Redesigning a helical minibinder against an R3H domain-containing protein

Target, an R3H domain-containing protein from Actinomycetes: MTDAETTERDANDEPVEDQAPDEEPTADADLEERLVAEGEIAGDYLEELLDLLDFDGDIDLDVEGNRAVVSIDGSDDLNKLVGRKGEVLDALQELTRLAVHQKTGVRSRLMLDIASWRRRRREELATLGDKVARRVLETGEREELAPMTPFERKIVHDAVAEVPGVHSESEGVEPSRRVVVLLD

Starting binder, 72 residues: QRGRLRDLMRFLARQLQEILRQLRAVREAEDGDEDGEERRRRKEELVEAMLRLFRAMAEIIRIKRRREAESQ

Backbone model:
Amino acid sequence: MTDAETTERDANDEPVEDQAPDEEPTADADLEERLVAEGEIAGDYLEELLDLLDFDGDIDLDVEGNRAVVSIDGSDDLNKLVGRKGEVLDALQELTRLAVHQKTGVRSRLMLDIASWRRRRREELATLGDKVARRVLETGEREELAPMTPFERKIVHDAVAEVPGVHSESEGVEPSRRVVVLLD
Amino acid sequence: QRGRLRDLMRFLARQLQEILRQLRAVREAEDGDEDGEERRRRKEELVEAMLRLFRAMAEIIRIKRRREAESQ
Repeated sequence: MTDAETTERDANDEPVEDQAPDEEPTADADLEERLVAEGEIAGDYLEELLDLLDFDGDIDLDVEGNRAVVSIDGSDDLNKLVGRKGEVLDALQELTRLAVHQKTGVRSRLMLDIASWRRRRREELATLGDKVARRVLETGEREELAPMTPFERKIVHDAVAEVPGVHSESEGVEPSRRVVVLLD
Repeated sequence: QRGRLRDLMRFLARQLQEILRQLRAVREAEDGDEDGEERRRRKEELVEAMLRLFRAMAEIIRIKRRREAESQ
């Protein structure tokens, strides 16, 4: 026996089948669509900038969490767009966010990385945190790290937290504030 | 005040747009009337001006971050 009459169950409820078959966007789908659009606008802006500067770079667009992520890698000329301690990169990120805002009407939280500078810095800090944490665990002697930004200190704190038996604190005031690693 | 730093950033962004417009004009003139040495010199001057603008914007960002840290 087939359940043909039960299959008919929704023939009456399917008056909505005359409607477009498209699913309505959910809040998460709307967000992802907006973030993809942000990345495309940012990519177009940055590609024209690179072309005008005659800098060779390849632009990669991605969405991570609730942010569009734009990455540029290529020739050494790109280091001019990073600057000392990433200061130029920070400015260019703000400019790119403004360009996106102008086109979409919505403030952007996009992240821009160039020459993998932000990624390499994060990896260096995580490695440093792990190494210092393990050294403190073995020696029992507290260690102070060089001053760094709040974002950078968070990366170190997170790395130290992965090592049982030690912990870390921030000491000092900006711009001298630094991570200190201590035995539990 | 945060609003004034935002206005200054927008002003600098507009200055950047003008530099980009001039760079586009230099690019389009490459097939035109001017010799290549003059175009190259103008391009280099515009690129240097842009890099100076980036550094100015970076300084504003540092000031904004310092003020936010001091308010906490």

The site is a largely helical surface where the target's nonpolar L49, L52, L53, V88, A91, L92 and L95 are bordered by acidic E48, D51, D54, E87 and D90. The binder meets it with two helices. All structures and binding effects here are inferred by computation, not observed in experiments. Each trial alters the parent, the best design so far, and is compared with it.

1. What follows from A58->E/R62->E, when both positions on the binder's second helix meet target E87, the alanine by packing and the arginine by a salt bridge? The variant is predicted to bind more weakly. No reliable pose emerges, but replacing a favorable charge pair with two carboxylates near E87 probably causes repulsion.

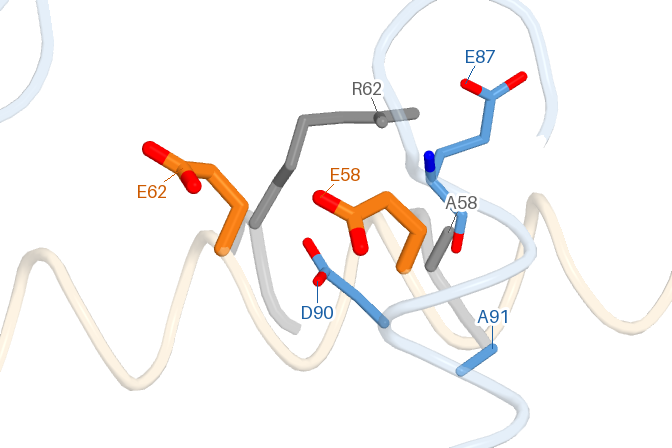
A58->E/R62->E near target E87, D90 and A91, with old side chains gray, new ones orange and target residues blue. The close-ups each come from a single predicted structure, whose polar contacts are dashed; the description keeps to bonds found in a majority of the models.

2. How does R6->Q/R24->Y/M57->R fare? Binder R6 has no stable contact, R24 pairs with target E48 and lies against L52, and M57 rests on target L95. Computed binding goes down, and the binder's placement is uncertain. Losing a salt bridge or putting charge beside a leucine could each be responsible.

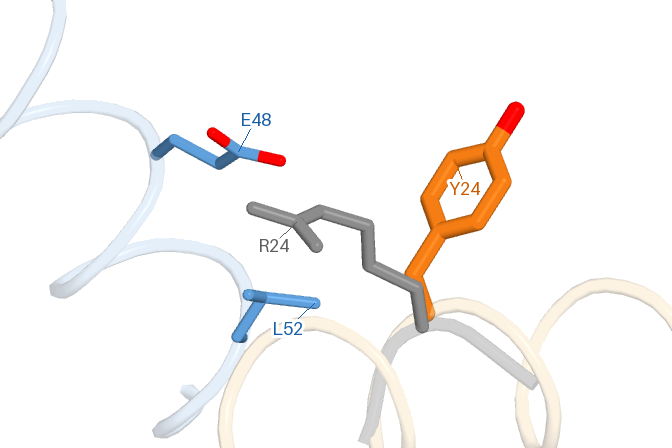
R24->Y near target E48 and L52, with the variant overlaid on the parent's pose.

3. On the first helix, binder R27 packs against target D51, forms a salt bridge with it and hydrogen-bonds to its backbone; on the second, F54 covers target V88, L92 and L95. What does R27->K/F54->L do? Predicted affinity increases, and this becomes the parent. K27 keeps only the salt bridge, L54 retains V88 and L92, and binder I61 leaves target D90. Fewer contacts do not explain the gain, though leucine may fit this nonpolar patch more comfortably.

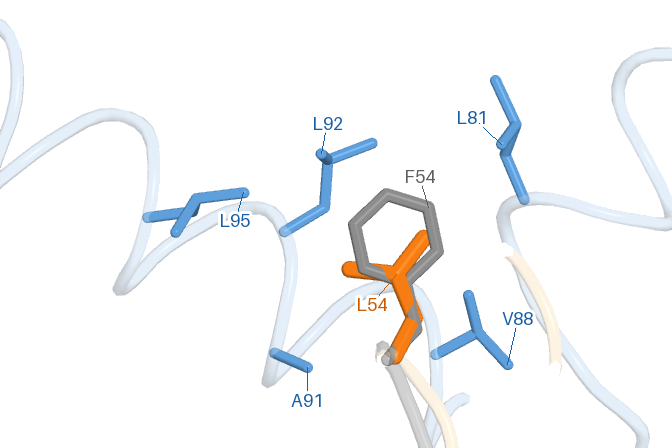
F54->L among target L81, V88, A91, L92 and L95.

4. Binder L20 lies against target L49 and L52, and M57 against target L95. What is the effect of L20->E/M57->R? The pair is predicted to be deleterious. E20 keeps only L52, while R57 touches A91 and L95. Neither finds a salt bridge, so the likely cost is stripping water from charged groups on a nonpolar surface.

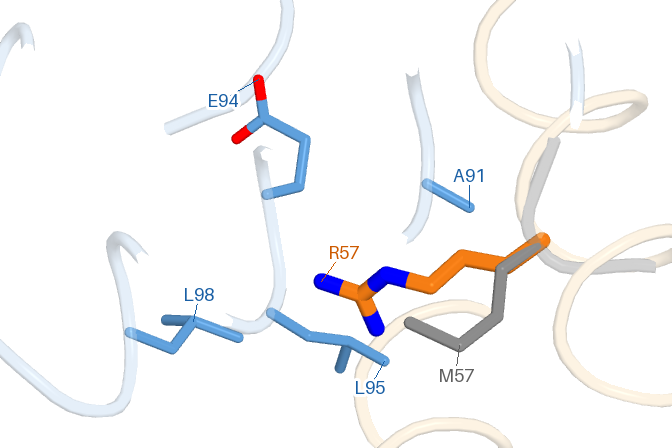
M57->R beside target A91, E94, L95 and L98.

5. What about L20->V/A58->L/R66->W, where binder L20 contacts target L49 and L52, A58 sits against target E87, and R66 grazes the target's loop residues E174 and P175? Predicted affinity decreases sharply. No dependable pose is found; valine may underfill its place or leucine crowd E87, but the changes cannot be separated.

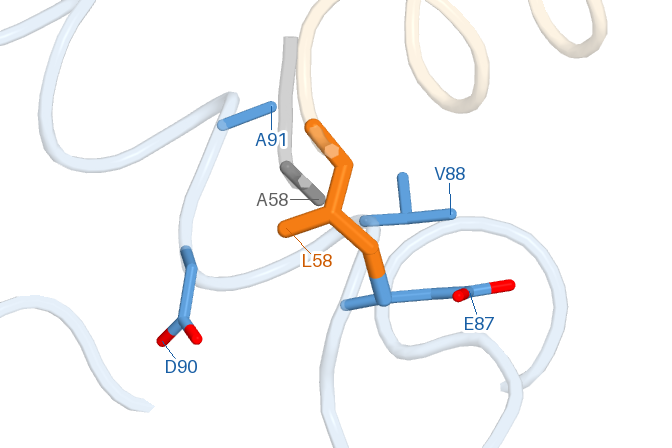
A58->L near target E87, V88, D90 and A91.

6. Binder K27 pairs with target D51, V47 packs against target L53, and A58 against target E87. How does K27->R/V47->L/A58->R compare? It is predicted to bind much worse, with no convincing pose. The starting design accommodated R27, so added bulk at 47 or 58 is the likelier cause.

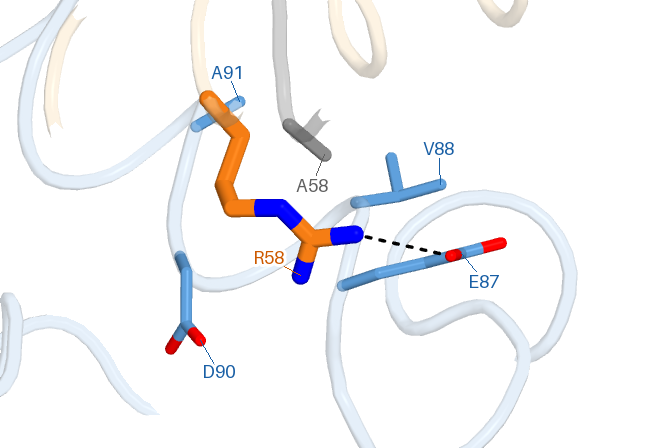
A58->R near target E87, V88, D90 and A91.

7. What happens with A58->R/A69->N, which replaces binder alanines resting on target E87 and E174, respectively? Computed binding goes down. R58 packs against E87 and D90 and pairs with D90, and binder R55 reaches E87. However, binder R65 loses its own D90 bridge, I61 loses target A91, and N69 scarcely reaches E174. The new arginine seems to trade one salt bridge for another while disturbing nearby packing.

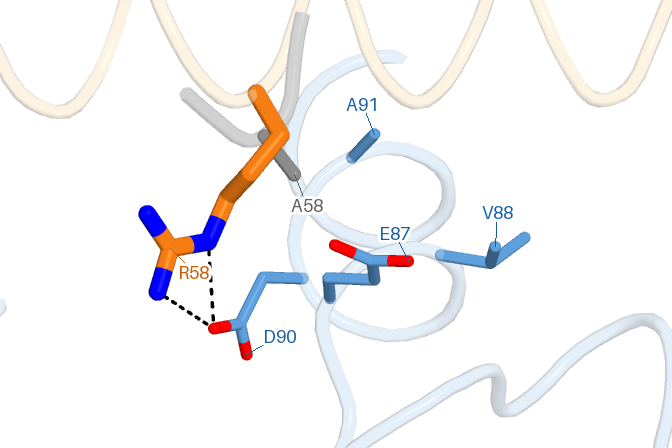
A58->R beside target E87, V88, D90 and A91.

8. Binder I61 touches target A91 and E94, while E68 has no lasting partner. What does I61->Y/E68->Q bring? The variant is predicted to bind more weakly. The pose moves, Y61 retains only E94, and Q68 remains unengaged. The ring may be too large to settle against A91.

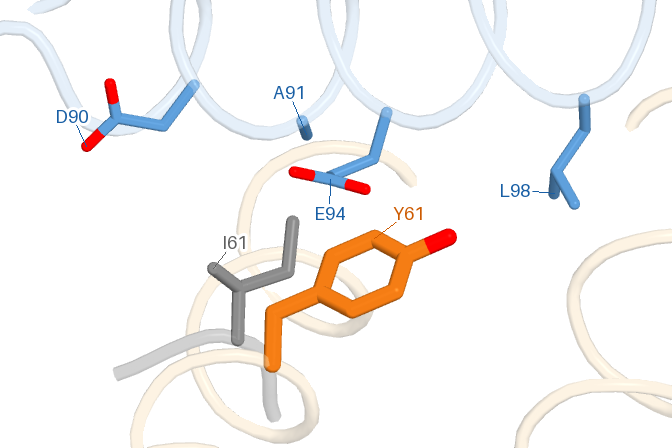
I61->Y near target D90, A91, E94 and L98.

9. How does the binder respond to K27->F/A69->E, given that K27 forms a salt bridge with target D51 and A69 lies against target E174? Predicted affinity decreases greatly. No trustworthy pose results, but both changes plausibly work against acidic neighbors: one removes a complementary charge and the other adds a like charge.

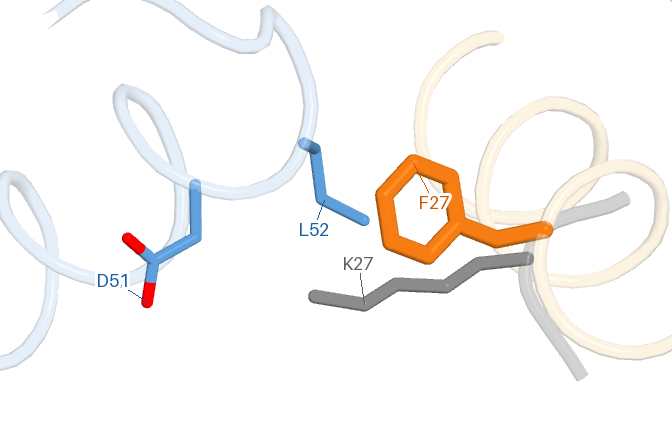
K27->F near target D51 and L52.

10. Binder Q17, on the first helix, has no steady partner, and L51, on the second, touches target K80. What comes of Q17->Y/L51->W? This design is predicted to bind much more tightly and becomes the parent. In a shifted pose, Y17 packs against target Y45, and W51 spans K80 and L81. Binder M9, R24 and I61 gain target E94, D51 and D90, respectively, while L54 loses V88 and I61 loses E94. The rings probably bury additional nonpolar surface, though their separate contributions are unknown.

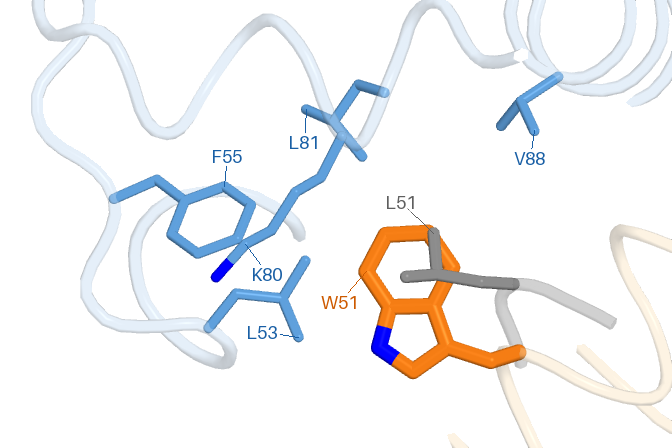
L51->W among target L53, F55, K80, L81 and V88.

11. What is the result of L23->I/K43->R/L54->I, when binder L23 rests on target L52, K43 pairs with target D54, and L54 rests on target L92? Computed binding goes down steeply. Both isoleucines keep their partners, but R43 abandons D54 to pack against L52 and hydrogen-bond to its backbone. Binder A13, V47 and M50 gain contacts, while R24 loses target L52, A58 loses E87, and K27 loses a bridge to D54. Losing both D54 bridges may matter, as may isoleucine's branching near the helix backbone.

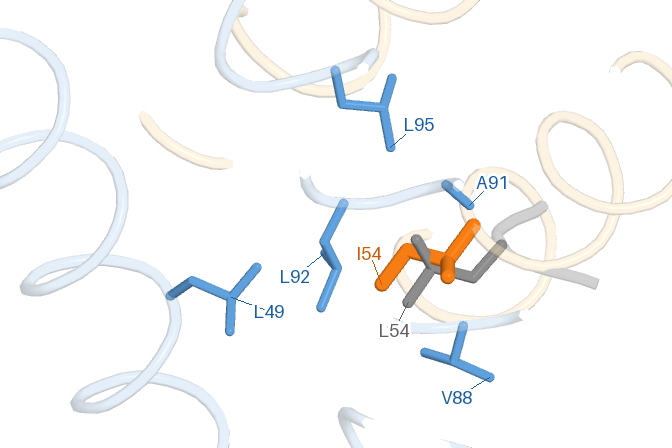
L54->I among target L49, V88, A91, L92 and L95.

12. Binder L16 contacts target L95, A58 contacts target E87, and K64 just brushes target E17. How does L16->Y/A58->G/K64->M turn out? It is predicted to bind better and is the new parent. Y16 keeps L95 and adds packing and a hydrogen bond with target Y45; G58 only skims E87 and A91, and M64 has no stable partner. Binder L54 regains target V88, E59 pairs with K85, and R66 packs against E174, although the M9–E94, L20–L52 and R24–D51 binder–target contacts disappear. The tyrosine is a plausible contributor, and glycine may let the second helix settle closer.

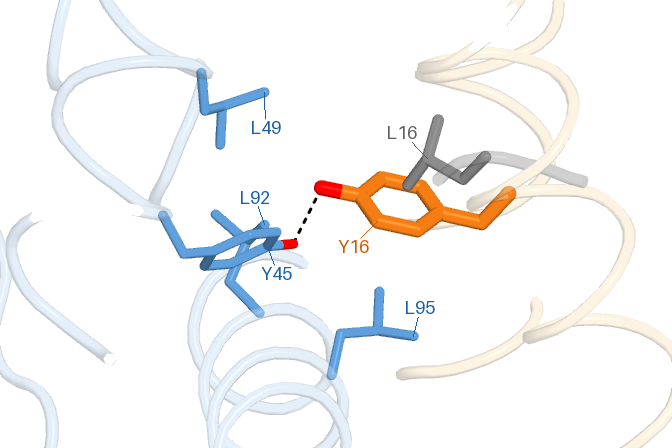
L16->Y beside target Y45, L49, L92 and L95.

13. What does M9->L/R66->L do, with binder M9 lacking a steady contact and R66 lying against target E174 and P175? The pair is predicted to be neutral, so the parent stays. L9 grazes target E94, L66 keeps E174 alone, and binder E59 loses its bridge to target K85. These peripheral contacts apparently count for little.

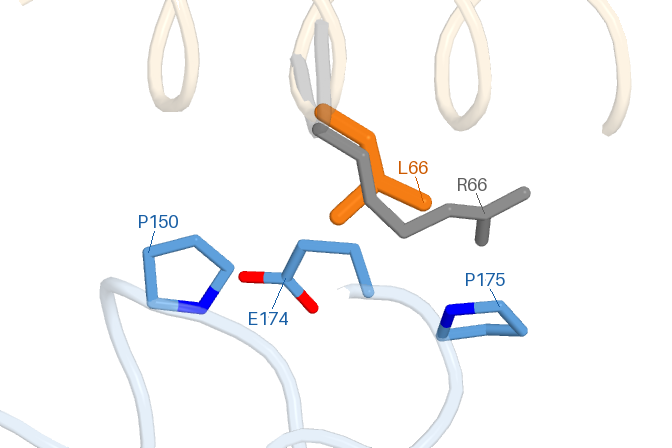
R66->L near target P150, E174 and P175.

14. Binder R62 now sits near the like-charged target K85, and R65 pairs with target D90. What follows from R62->T/R65->Q? Predicted affinity is essentially unchanged, and the parent is kept. Neither new residue holds a contact, and binder E59 again loses K85. Relief from repulsion may offset the lost bridges, or all these interactions may be weak.

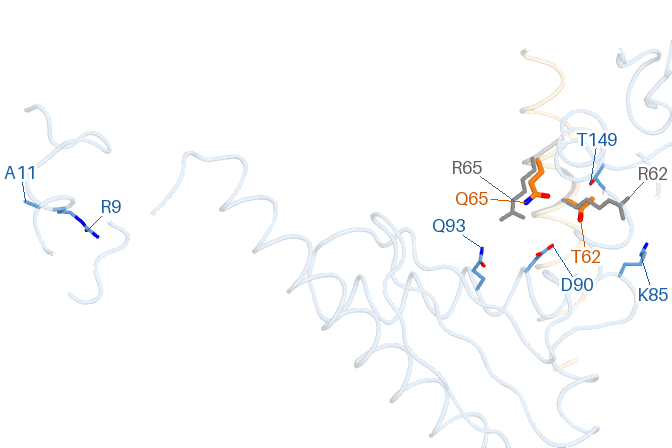
R62->T/R65->Q with target R9, A11, K85, D90, Q93 and T149.

15. How does M50->R/M57->F/R65->Q fare, when binder M50 packs against target L53, M57 against L95, and R65 pairs with D90? It is predicted to bind far more weakly, and no credible pose emerges. Q65 was tolerated alongside T62, which points toward the charge beside L53 or the rigid ring beside L95.

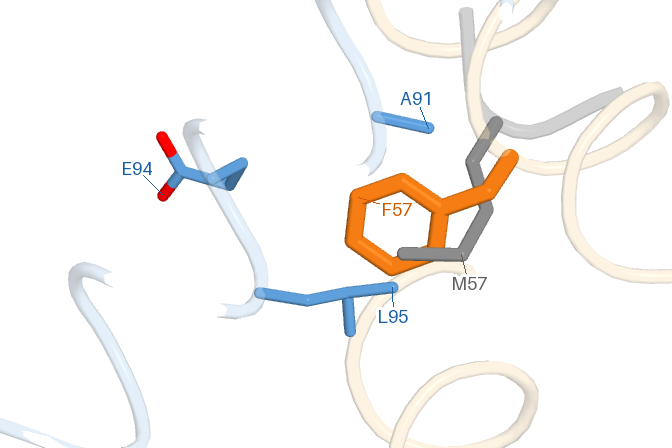
M57->F near target A91, E94 and L95.

The best design comes from trial 12 and carries L16->Y/Q17->Y/R27->K/L51->W/F54->L/A58->G/K64->M. It is predicted to bind far better than the start, with a confidently modelled interface.

Final binder: QRGRLRDLMRFLARQYYEILRQLRAVKEAEDGDEDGEERRRRKEELVEAMWRLLRAMGEIIRIMRRREAESQ

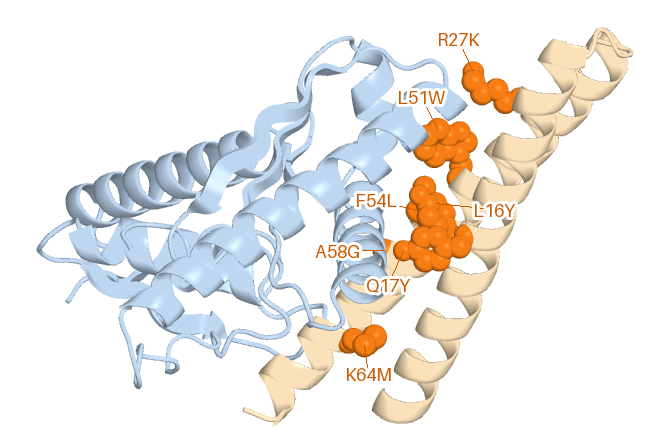
The final complex, with the target pale blue, the binder pale orange and side chains that differ from the start shown as orange spheres.

For this target, the predictions favor a nonpolar center extended by aromatics: binder Y16 and Y17 against target Y45 and L95, and W51 against target F55, K80 and L81. Between them they favor aliphatic side chains, with binder L23 on target L52, V47 and M50 on L53, L54 on V88, A91 and L92, and M57 on L95. Binder I61 lies against target D90 and E94, and position 58 appears best kept to glycine or alanine. At the acidic border, the favored designs pair binder R24, K27 and K43 with target E48, D51 and D54, whereas binder positions 9, 62, 65 and 66 look more forgiving.

The predictions argue against charge at binder positions 20, 50 and 57, acids facing target E87 or E174, bulk at 58 or 61, and isoleucine at 23 and 54. Because every trial combines changes, these preferences for individual positions remain inferences.